# Substitutions in an antibody Fv against ribosomal protein bS20

A helical lysine, met by paired antibody aspartates, marked the modelled site on bacterial small ribosomal subunit protein bS20. Structures and outcomes were all computed, and none was measured in a laboratory.

Target: MPIIKSAIKRVRVEARRQKRNTITKNRYKELVKEFTALIGNGKTDEAAKLFPIVQKSLDMAVKKNLLHKNNVARKKSSLAKMLGNKPAANTETKPAAKKAPAKKEA

Starting Fv: VH: QVQLVQSGAELKKPGSSVKVSCKASGYTLTDSYINWVKQAPGQGLEWIGRILFVASSAHYNQDFKDKATLTVDKSTNTAYMELSSLRSEDTAVYYCARGWYNDYNDWGQGTLVTVSS VL: DIQMTQSPSTLSASVGDRVTITCKASENVDYFLSWYQQKPGKAPKLLIYGIDDLETGVPSRFSGSGSGTDFTLTISSLQPDDFATYYCGQDYKTPVTFGQGTKVEVK

In silico complex, binder last:
């Protein structure tokens, strides 16, 4: 069979690609999980410090064709809104205080 | 290359606490997990927990949840593990290790904590 | 918790021997399997990550193989520097767990 060597090469290339993809996927999933847990626990300052790292991990997933760029753009926007939605605070004298500039309230 | 330098050996009495430091030099730990590992005398390795440095978010082995507290000080590039209510079975060498998941490529030299009455 | 079981617990070997250590996980750990070497009084040293990737500076006589739940560390020709205790570890699910260790000692 004249294709045995090329079939072995394709199997090795696919195995290495799947390993890389698994590592990339687990990294961005864990970082998103860390981020959403910080938000849910009211630790928005810590979440804001983590956010650039979350964004980079999602962009790497796009680069490796694990996620579509439009899906990542929507996900980043959703995560950014979580930073803008502070837990309720006294609104009586809170005249213009804002969260970090890259975030919006929902 | 990251170097992790741990604080020196501690001799403690039962019921006291100890805080072990793990300082990185030549590199910031910003996007790193710092893991903590216990090795009792003549025994294997037991994972205590880890902390994501940038976020100060700690995750614990359930067996250590009431024993260990993990913190970081970003200004000094240092991670800490505090062990409370020390008992003789807490006598061990404690390691810090930097790495994501299955890639613990930098280890501190270890800190011997001896608990004796 | 994922239990990691190494065999053998102790192995006597001579310089030049081919050494094989096995590690079994109680459930699939995907690619999140590593091997560590530890000498007395020293911290563990990463040898292999991701089942079969050699860490920088590790001699090519070390190799890893396996998949799913069954993994192997091989030293193709044992050297004097290789007498040590070896651990596998998984970080697929927390808590991170290690095998009980395999001591490779002089025959």
């Amino acid at each position: 069979m004249p294709i045995i060597k090329s079939a072995i090469k394709r199997v090795r290339v696919e195995a290495r690609r799947q390993k890389r993809n698994t590592i990339t996927k687990n990294r961005y999933k864990e970082l998103v999980k860390e981020f959403t847990a910080l938000i849910g626990n009211g630790k928005t300052d810590e979440a804001a410090k983590l956010f650039p790292i979350v964004q980079k991990s999602l962009d790497m997933a796009v680069k490796k064709n694990l996620l579509h760029k439009n899906n990542v753009a929507r996900k980043k926007s959703s995560l950014a809104k979580m930073l803008g939605n502070k837990p309720a605070a006294n609104t009586e004298t809170k005249p213009a205080a804002k969260k970090a500039p890259a975030k919006k309230e929902a | 290359q990251v170097q992790l330098v741990q604080s020196g050996a501690e001799l403690k009495k039962p019921g006291s606490s100890v805080k072990v430091s793990c300082k990185a030099s030549g590199y910031t730990l910003t996007d790193s997990y710092i893991n903590w590992v216990k090795q009792a005398p003549g025994q294997g390795l037991e994972w205590i927990g880890r902390i994501l440095f940038v976020a100060s978010s700690a995750h614990y082995n359930q067996d250590f949840k009431d024993k260990a507290t993990l913190t970081v000080d970003k200004s000094t590039n240092t991670a800490y593990m505090e062990l409370s209510s020390l008992r003789s079975e807490d006598t061990a060498v404690y390691y810090c290790a930097r790495g994501w998941y299955n890639d613990y490529n930098d280890w501190g030299q270890g800190t011997l904590v001896t608990v004796s009455s | 918790d994922i239990q990691m079981t190494q065999s053998p617990s102790t192995l006597s070997a001579s310089v030049g021997d081919r050494v094989t250590i096995t590690c079994k996980a109680s459930e699939n750990v995907d690619y999140f399997l590593s091997w560590y070497q530890q000498k007395p009084g020293k911290a563990p040293k990463l040898l292999i990550y991701g089942i079969d990737d050699l860490e920088t500076g590790v001699p090519s006589r070390f190799s890893g193989s396996g998949s799913g739940t069954d993994f192997t560390l091989t030293i193709s020709s044992l050297q004097p520097d290789d007498f040590a205790t070896y651990y596998c570890g998984q970080d697929y699910k927390t808590p991170v767990t290690f095998g009980q260790g395999t001591k490779v000692e002089v025959k």

Numbering is sequential along each chain. Binder residues are labelled heavy or light, and all others are the target's.

## Light Asp30Gly

With glycine in place of light Asp30, predicted binding was reduced. The CDR-L1 aspartate had only grazed Thr22; glycine made no lasting contact, and the pose shifted. Added loop flexibility may have been responsible.

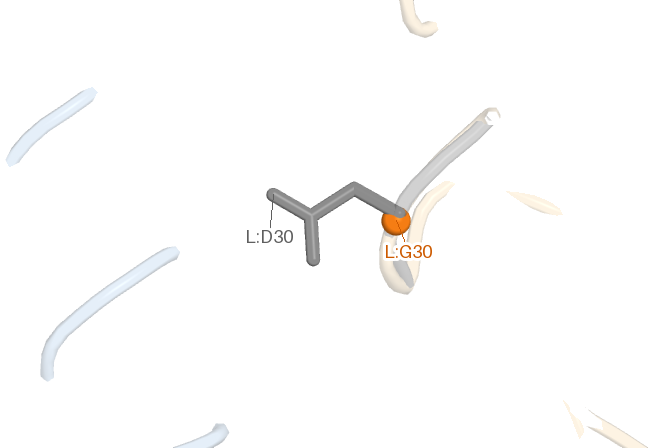
Light Asp30Gly, overlaid on the new pose, with old side chains gray, new ones orange and target residues (none close enough here) blue. Dashes in these pictures mark polar contacts in a single prediction; a bond that most other predictions lack is treated as absent in the text.

## Heavy Val54Thr; light Tyr31Phe, Phe32Trp

Given threonine in place of heavy Val54, phenylalanine in place of light Tyr31 and tryptophan in place of light Phe32, the binder was predicted to bind far less readily. The original residues had rested against Lys49 and Ile53 and along the helix from Gln18 to Asn26. The candidate could not be placed reliably, leaving the cause unresolved.

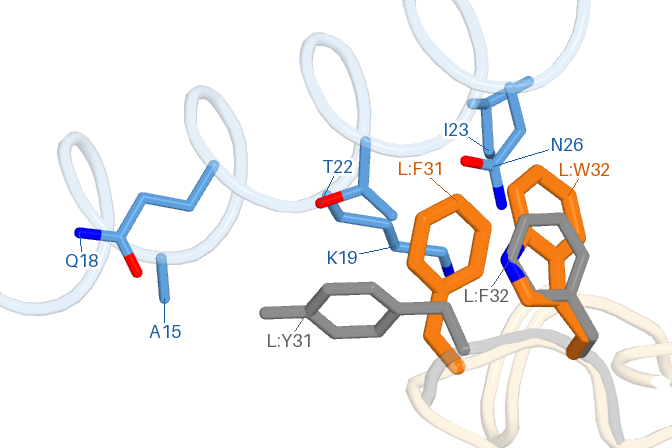
Light Tyr31Phe and Phe32Trp, overlaid on the earlier pose beside Lys19, Thr22, Ile23 and Asn26.

## Heavy Leu52His, Ser57Tyr, Tyr101Val; light Tyr31Glu

The candidate with histidine, tyrosine and valine in place of heavy Leu52, Ser57 and Tyr101, and glutamate in place of light Tyr31, was modelled to engage far less strongly than the current lead. No dependable pose emerged. The substitutions may have disturbed heavy Leu52's packing against Leu50, heavy Ser57's hydrogen bond to Glu34, or the contacts of either tyrosine.

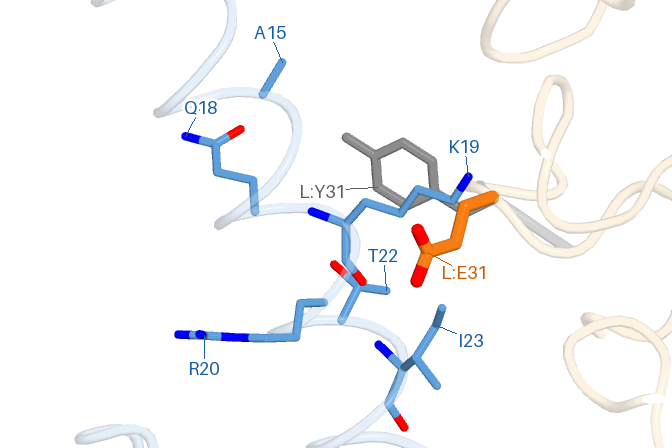
Light Tyr31Glu, overlaid on the earlier pose beside Gln18, Lys19 and Thr22.

## Heavy Asp31Pro, Leu52Thr; light Phe32Thr, Tyr49Arg

For proline and threonine in place of heavy Asp31 and Leu52, with threonine and arginine in place of light Phe32 and Tyr49, binding was expected to fall sharply. The pose was uncertain. Threonines offered less nonpolar surface to Leu50 and Ile23, and the framework arginine might have repelled Lys19.

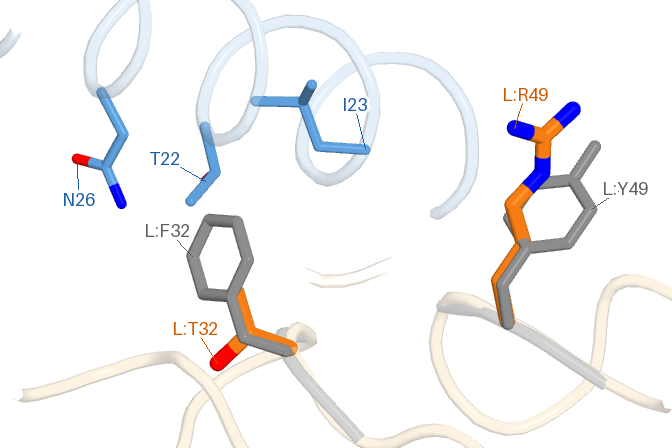
Light Phe32Thr and Tyr49Arg, overlaid on the earlier pose with Thr22, Ile23 and Asn26.

## Light Glu55Gln

Glutamine in place of light Glu55 tightened the predicted grip, and this candidate became the current lead. Neither CDR-L2 residue contacted the target steadily, although heavy Tyr101 gained packing against Arg27. Removing the charge presumably acted indirectly.

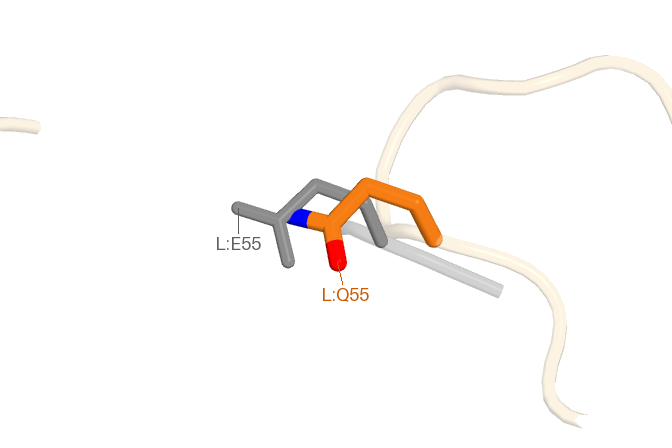
Light Glu55Gln, with no target residue close enough to draw.

## Heavy Tyr101Gly

With glycine in place of heavy Tyr101, predicted binding was enhanced, and the substitution was kept. The CDR-H3 tyrosine had lain against Asn26 and Arg27 and hydrogen-bonded to their backbone, whereas glycine held no contact. Heavy Trp100 exchanged Leu31 for Asn26. These contacts did not explain the gain.

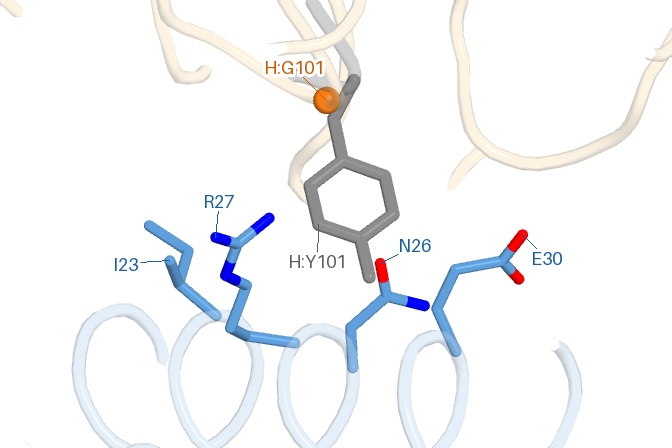
Heavy Tyr101Gly beside Asn26, Arg27 and Glu30.

## Heavy Thr28Ser, Asp31Glu; light Asp30Lys

Given serine and glutamate in place of heavy Thr28 and Asp31, and lysine in place of light Asp30, the binder was predicted to bind more readily. All three were carried forward. Heavy Glu31 in CDR-H1 stayed against Ile53 and traded a backbone hydrogen bond with Arg27 for a salt bridge to Lys56, while heavy Tyr33 lost its bond to Glu30. The serine and lysine made no stable contact. Glutamate's longer reach plausibly helped, but was not tested alone.

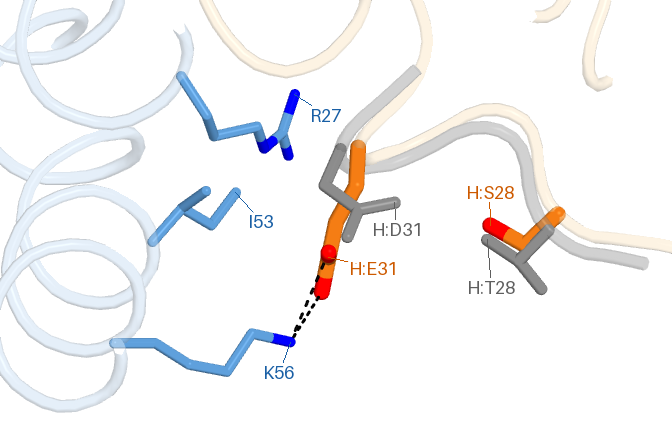
Heavy Asp31Glu and Thr28Ser with Arg27, Ile53 and Lys56.

## Light Phe32Asn

The candidate with asparagine in place of light Phe32 was modelled to engage less strongly than the current lead. The ring had covered Ile23 and Asn26, which the small polar amide did not. New contacts from heavy Tyr33 to Glu30 and Glu34 apparently failed to compensate.

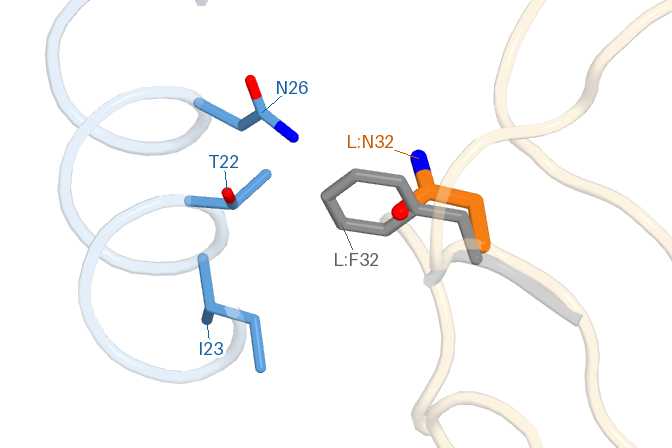
Light Phe32Asn beside Thr22, Ile23 and Asn26.

## Light Tyr92Asp

For aspartate in place of light Tyr92, binding was expected to hold roughly steady, and the current lead was retained. The CDR-L3 tyrosine had merely brushed Asn26 and aspartate made no lasting contact, suggesting a peripheral position.

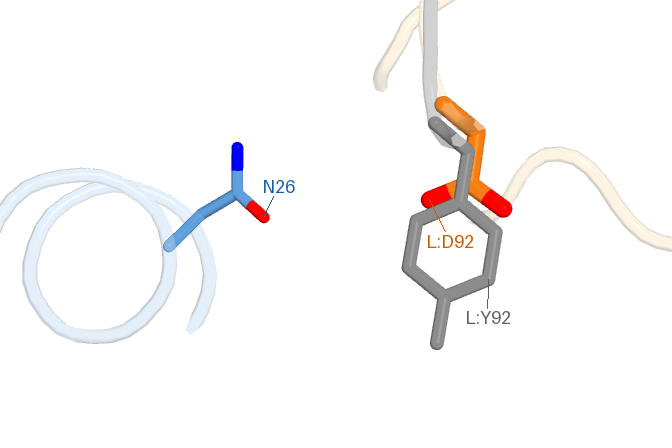
Light Tyr92Asp near Asn26.

## Light Tyr31Lys

Lysine in place of light Tyr31 greatly loosened the predicted grip. Like tyrosine, it lay against Lys19 and Thr22, but the pose moved. A flexible, positive side chain beside Lys19 was probably a poor replacement for a neutral ring.

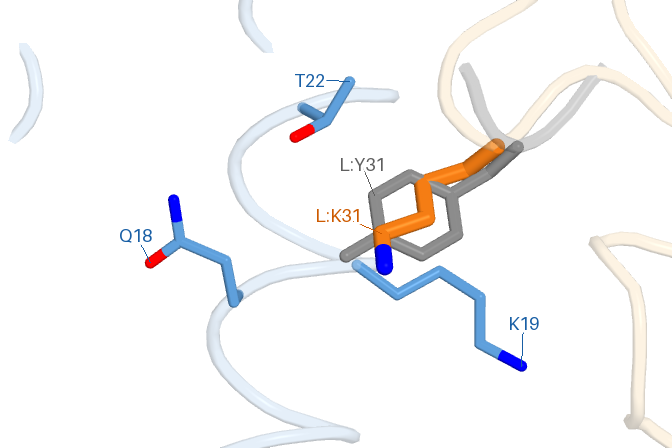
Light Tyr31Lys beside Gln18, Lys19 and Thr22.

## Heavy Glu31Phe, Val54Trp, Trp100Arg

With phenylalanine, tryptophan and arginine in place of heavy Glu31, Val54 and Trp100, predicted binding was greatly reduced. No trustworthy pose remained. Possible causes included losing the Lys56 salt bridge, crowding Lys49, Leu50 and Ile53, and bringing positive charge near Arg27.

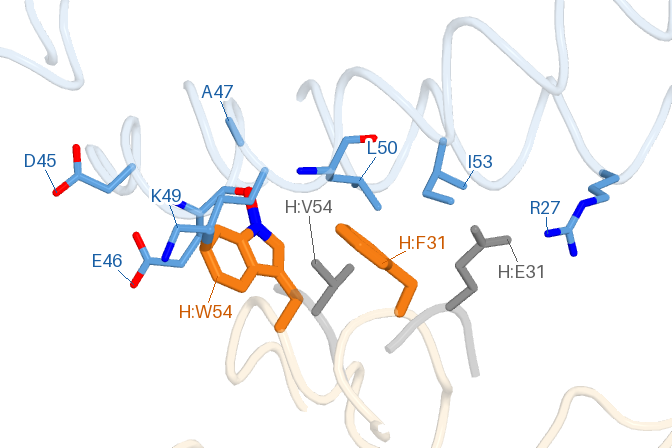
Heavy Val54Trp and Glu31Phe with Arg27, Lys49, Leu50 and Ile53.

## Heavy Gly99Asp, Gly101Phe; light Asp91Glu, Thr94Leu

Given aspartate and phenylalanine in place of heavy Gly99 and Gly101, and glutamate and leucine in place of light Asp91 and Thr94, the binder was predicted to bind more readily. It became the current lead.

Unlike glycine, heavy Phe101 nestled against Arg27, Glu30 and Leu31, with a backbone hydrogen bond to Arg27. Heavy Trp100 left Arg27 and Glu30 and reached Ile53, while heavy Asp103 gained a salt bridge to Arg27. The other three positions lacked steady contacts before and after. A better-seated CDR-H3 was a likely explanation, though no single substitution could be credited.

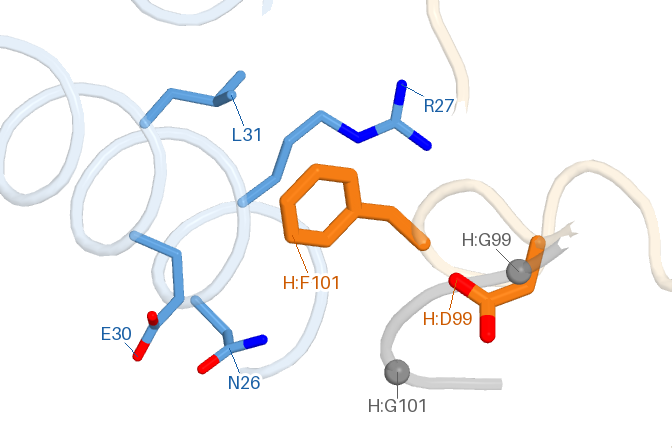
Heavy Gly101Phe and Gly99Asp, overlaid on the new pose beside Arg27, Glu30 and Leu31.

## Heavy Val54Leu, His59Gln, Trp100Phe; light Tyr31Leu

The candidate with leucine, glutamine and phenylalanine in place of heavy Val54, His59 and Trp100, and leucine in place of light Tyr31, was modelled to engage far less strongly than the current lead. Heavy Leu54 kept Ile53 but lost Lys49 and Leu50, and heavy Phe100 met Arg27 instead of Leu31 and Ile53. Heavy Gln59 leaned on Glu34, while light Leu31 retained tyrosine's partners. The lost nonpolar packing may have outweighed gains elsewhere in CDR-H2.

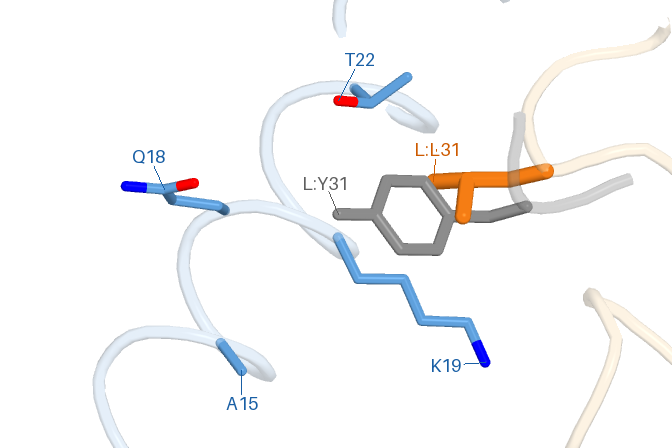
Light Tyr31Leu beside Gln18, Lys19 and Thr22.

## Heavy Thr30Gln, Ala55Gly; light Tyr31His, Phe32Leu

For glutamine and glycine in place of heavy Thr30 and Ala55, with histidine and leucine in place of light Tyr31 and Phe32, binding was expected to fall. The heavy positions remained marginal, and light His31 still met Lys19 and Thr22. Light Leu32 lost Ile23 and only skimmed Asn26, consistent with the earlier cost of removing that ring.

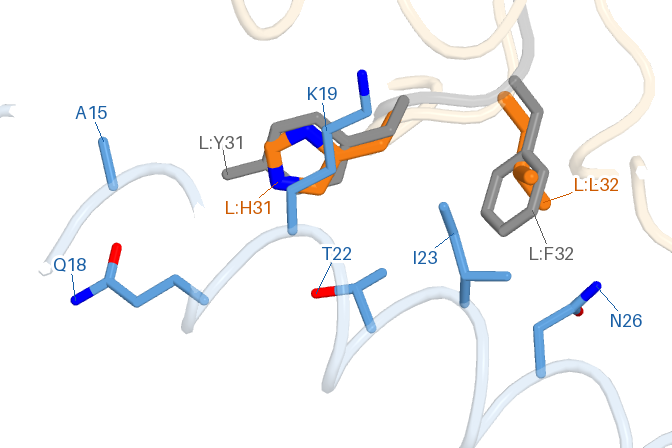
Light Tyr31His and Phe32Leu beside Lys19, Thr22, Ile23 and Asn26.

## Heavy Glu31Asp, Phe101Gly; light Ile51Val, Gln55Glu

The binder received aspartate and glycine in place of heavy Glu31 and Phe101, and valine and glutamate in place of light Ile51 and Gln55. Its predicted grip was greatly loosened. The Lys56 and Arg27 salt bridges disappeared, as did the phenylalanine's contacts and heavy Trp100's hold on Leu31 and Ile53. Neither light position touched the target steadily. Undoing parts of earlier gains probably cost more than new heavy-chain contacts with Glu30 returned.

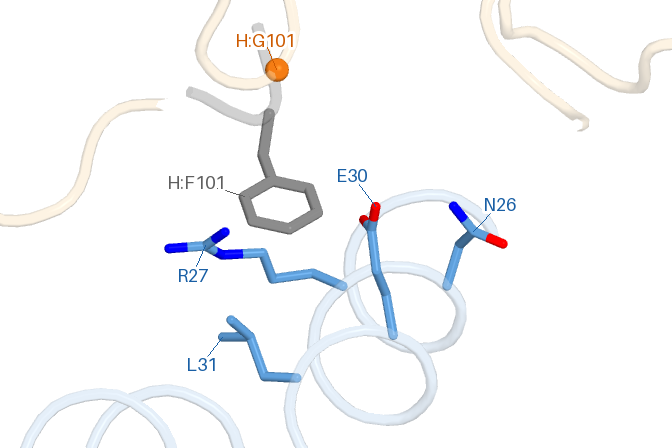
Heavy Phe101Gly beside Arg27, Glu30 and Leu31.

## Final design and target preferences

The best candidate, predicted to bind far better than the start, carried heavy Ser28, Glu31, Asp99 and Phe101 with light Lys30, Gln55, Glu91 and Leu94.

Final Fv: VH: QVQLVQSGAELKKPGSSVKVSCKASGYSLTESYINWVKQAPGQGLEWIGRILFVASSAHYNQDFKDKATLTVDKSTNTAYMELSSLRSEDTAVYYCARDWFNDYNDWGQGTLVTVSS VL: DIQMTQSPSTLSASVGDRVTITCKASENVKYFLSWYQQKPGKAPKLLIYGIDDLQTGVPSRFSGSGSGTDFTLTISSLQPDDFATYYCGQEYKLPVTFGQGTKVEVK

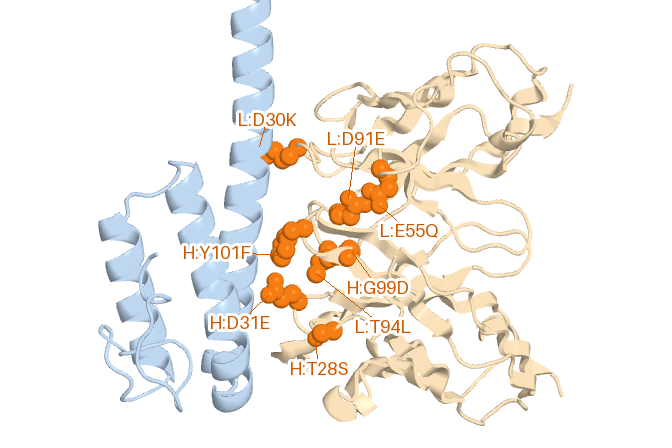
The final complex, with the target pale blue, the binder pale orange and substituted side chains as orange spheres.

The predictions favored nonpolar packing along the helices, supported by acids facing the target's basic residues. Aromatic heavy Trp100 and Phe101 together covered Arg27, Leu31 and Ile53, and aliphatic heavy Leu52 and Val54 covered Leu50. The rings of light Tyr31 and Phe32, each supported by a single-substitution comparison, spanned Lys19 to Asn26. Heavy Glu31 paired with Lys56, heavy Asp103 with Arg27, and light Asp52 and Asp53 with Lys19, although these aspartates were never varied. Heavy Tyr33 and Ser57 supplied hydrogen bonds to Glu34.

The predictions also preferred glutamine to glutamate at light position 55. They disfavored glycine at light 30, lysine at light 31 and a small polar residue at light 32, and every candidate that replaced several packing residues at once fared worse.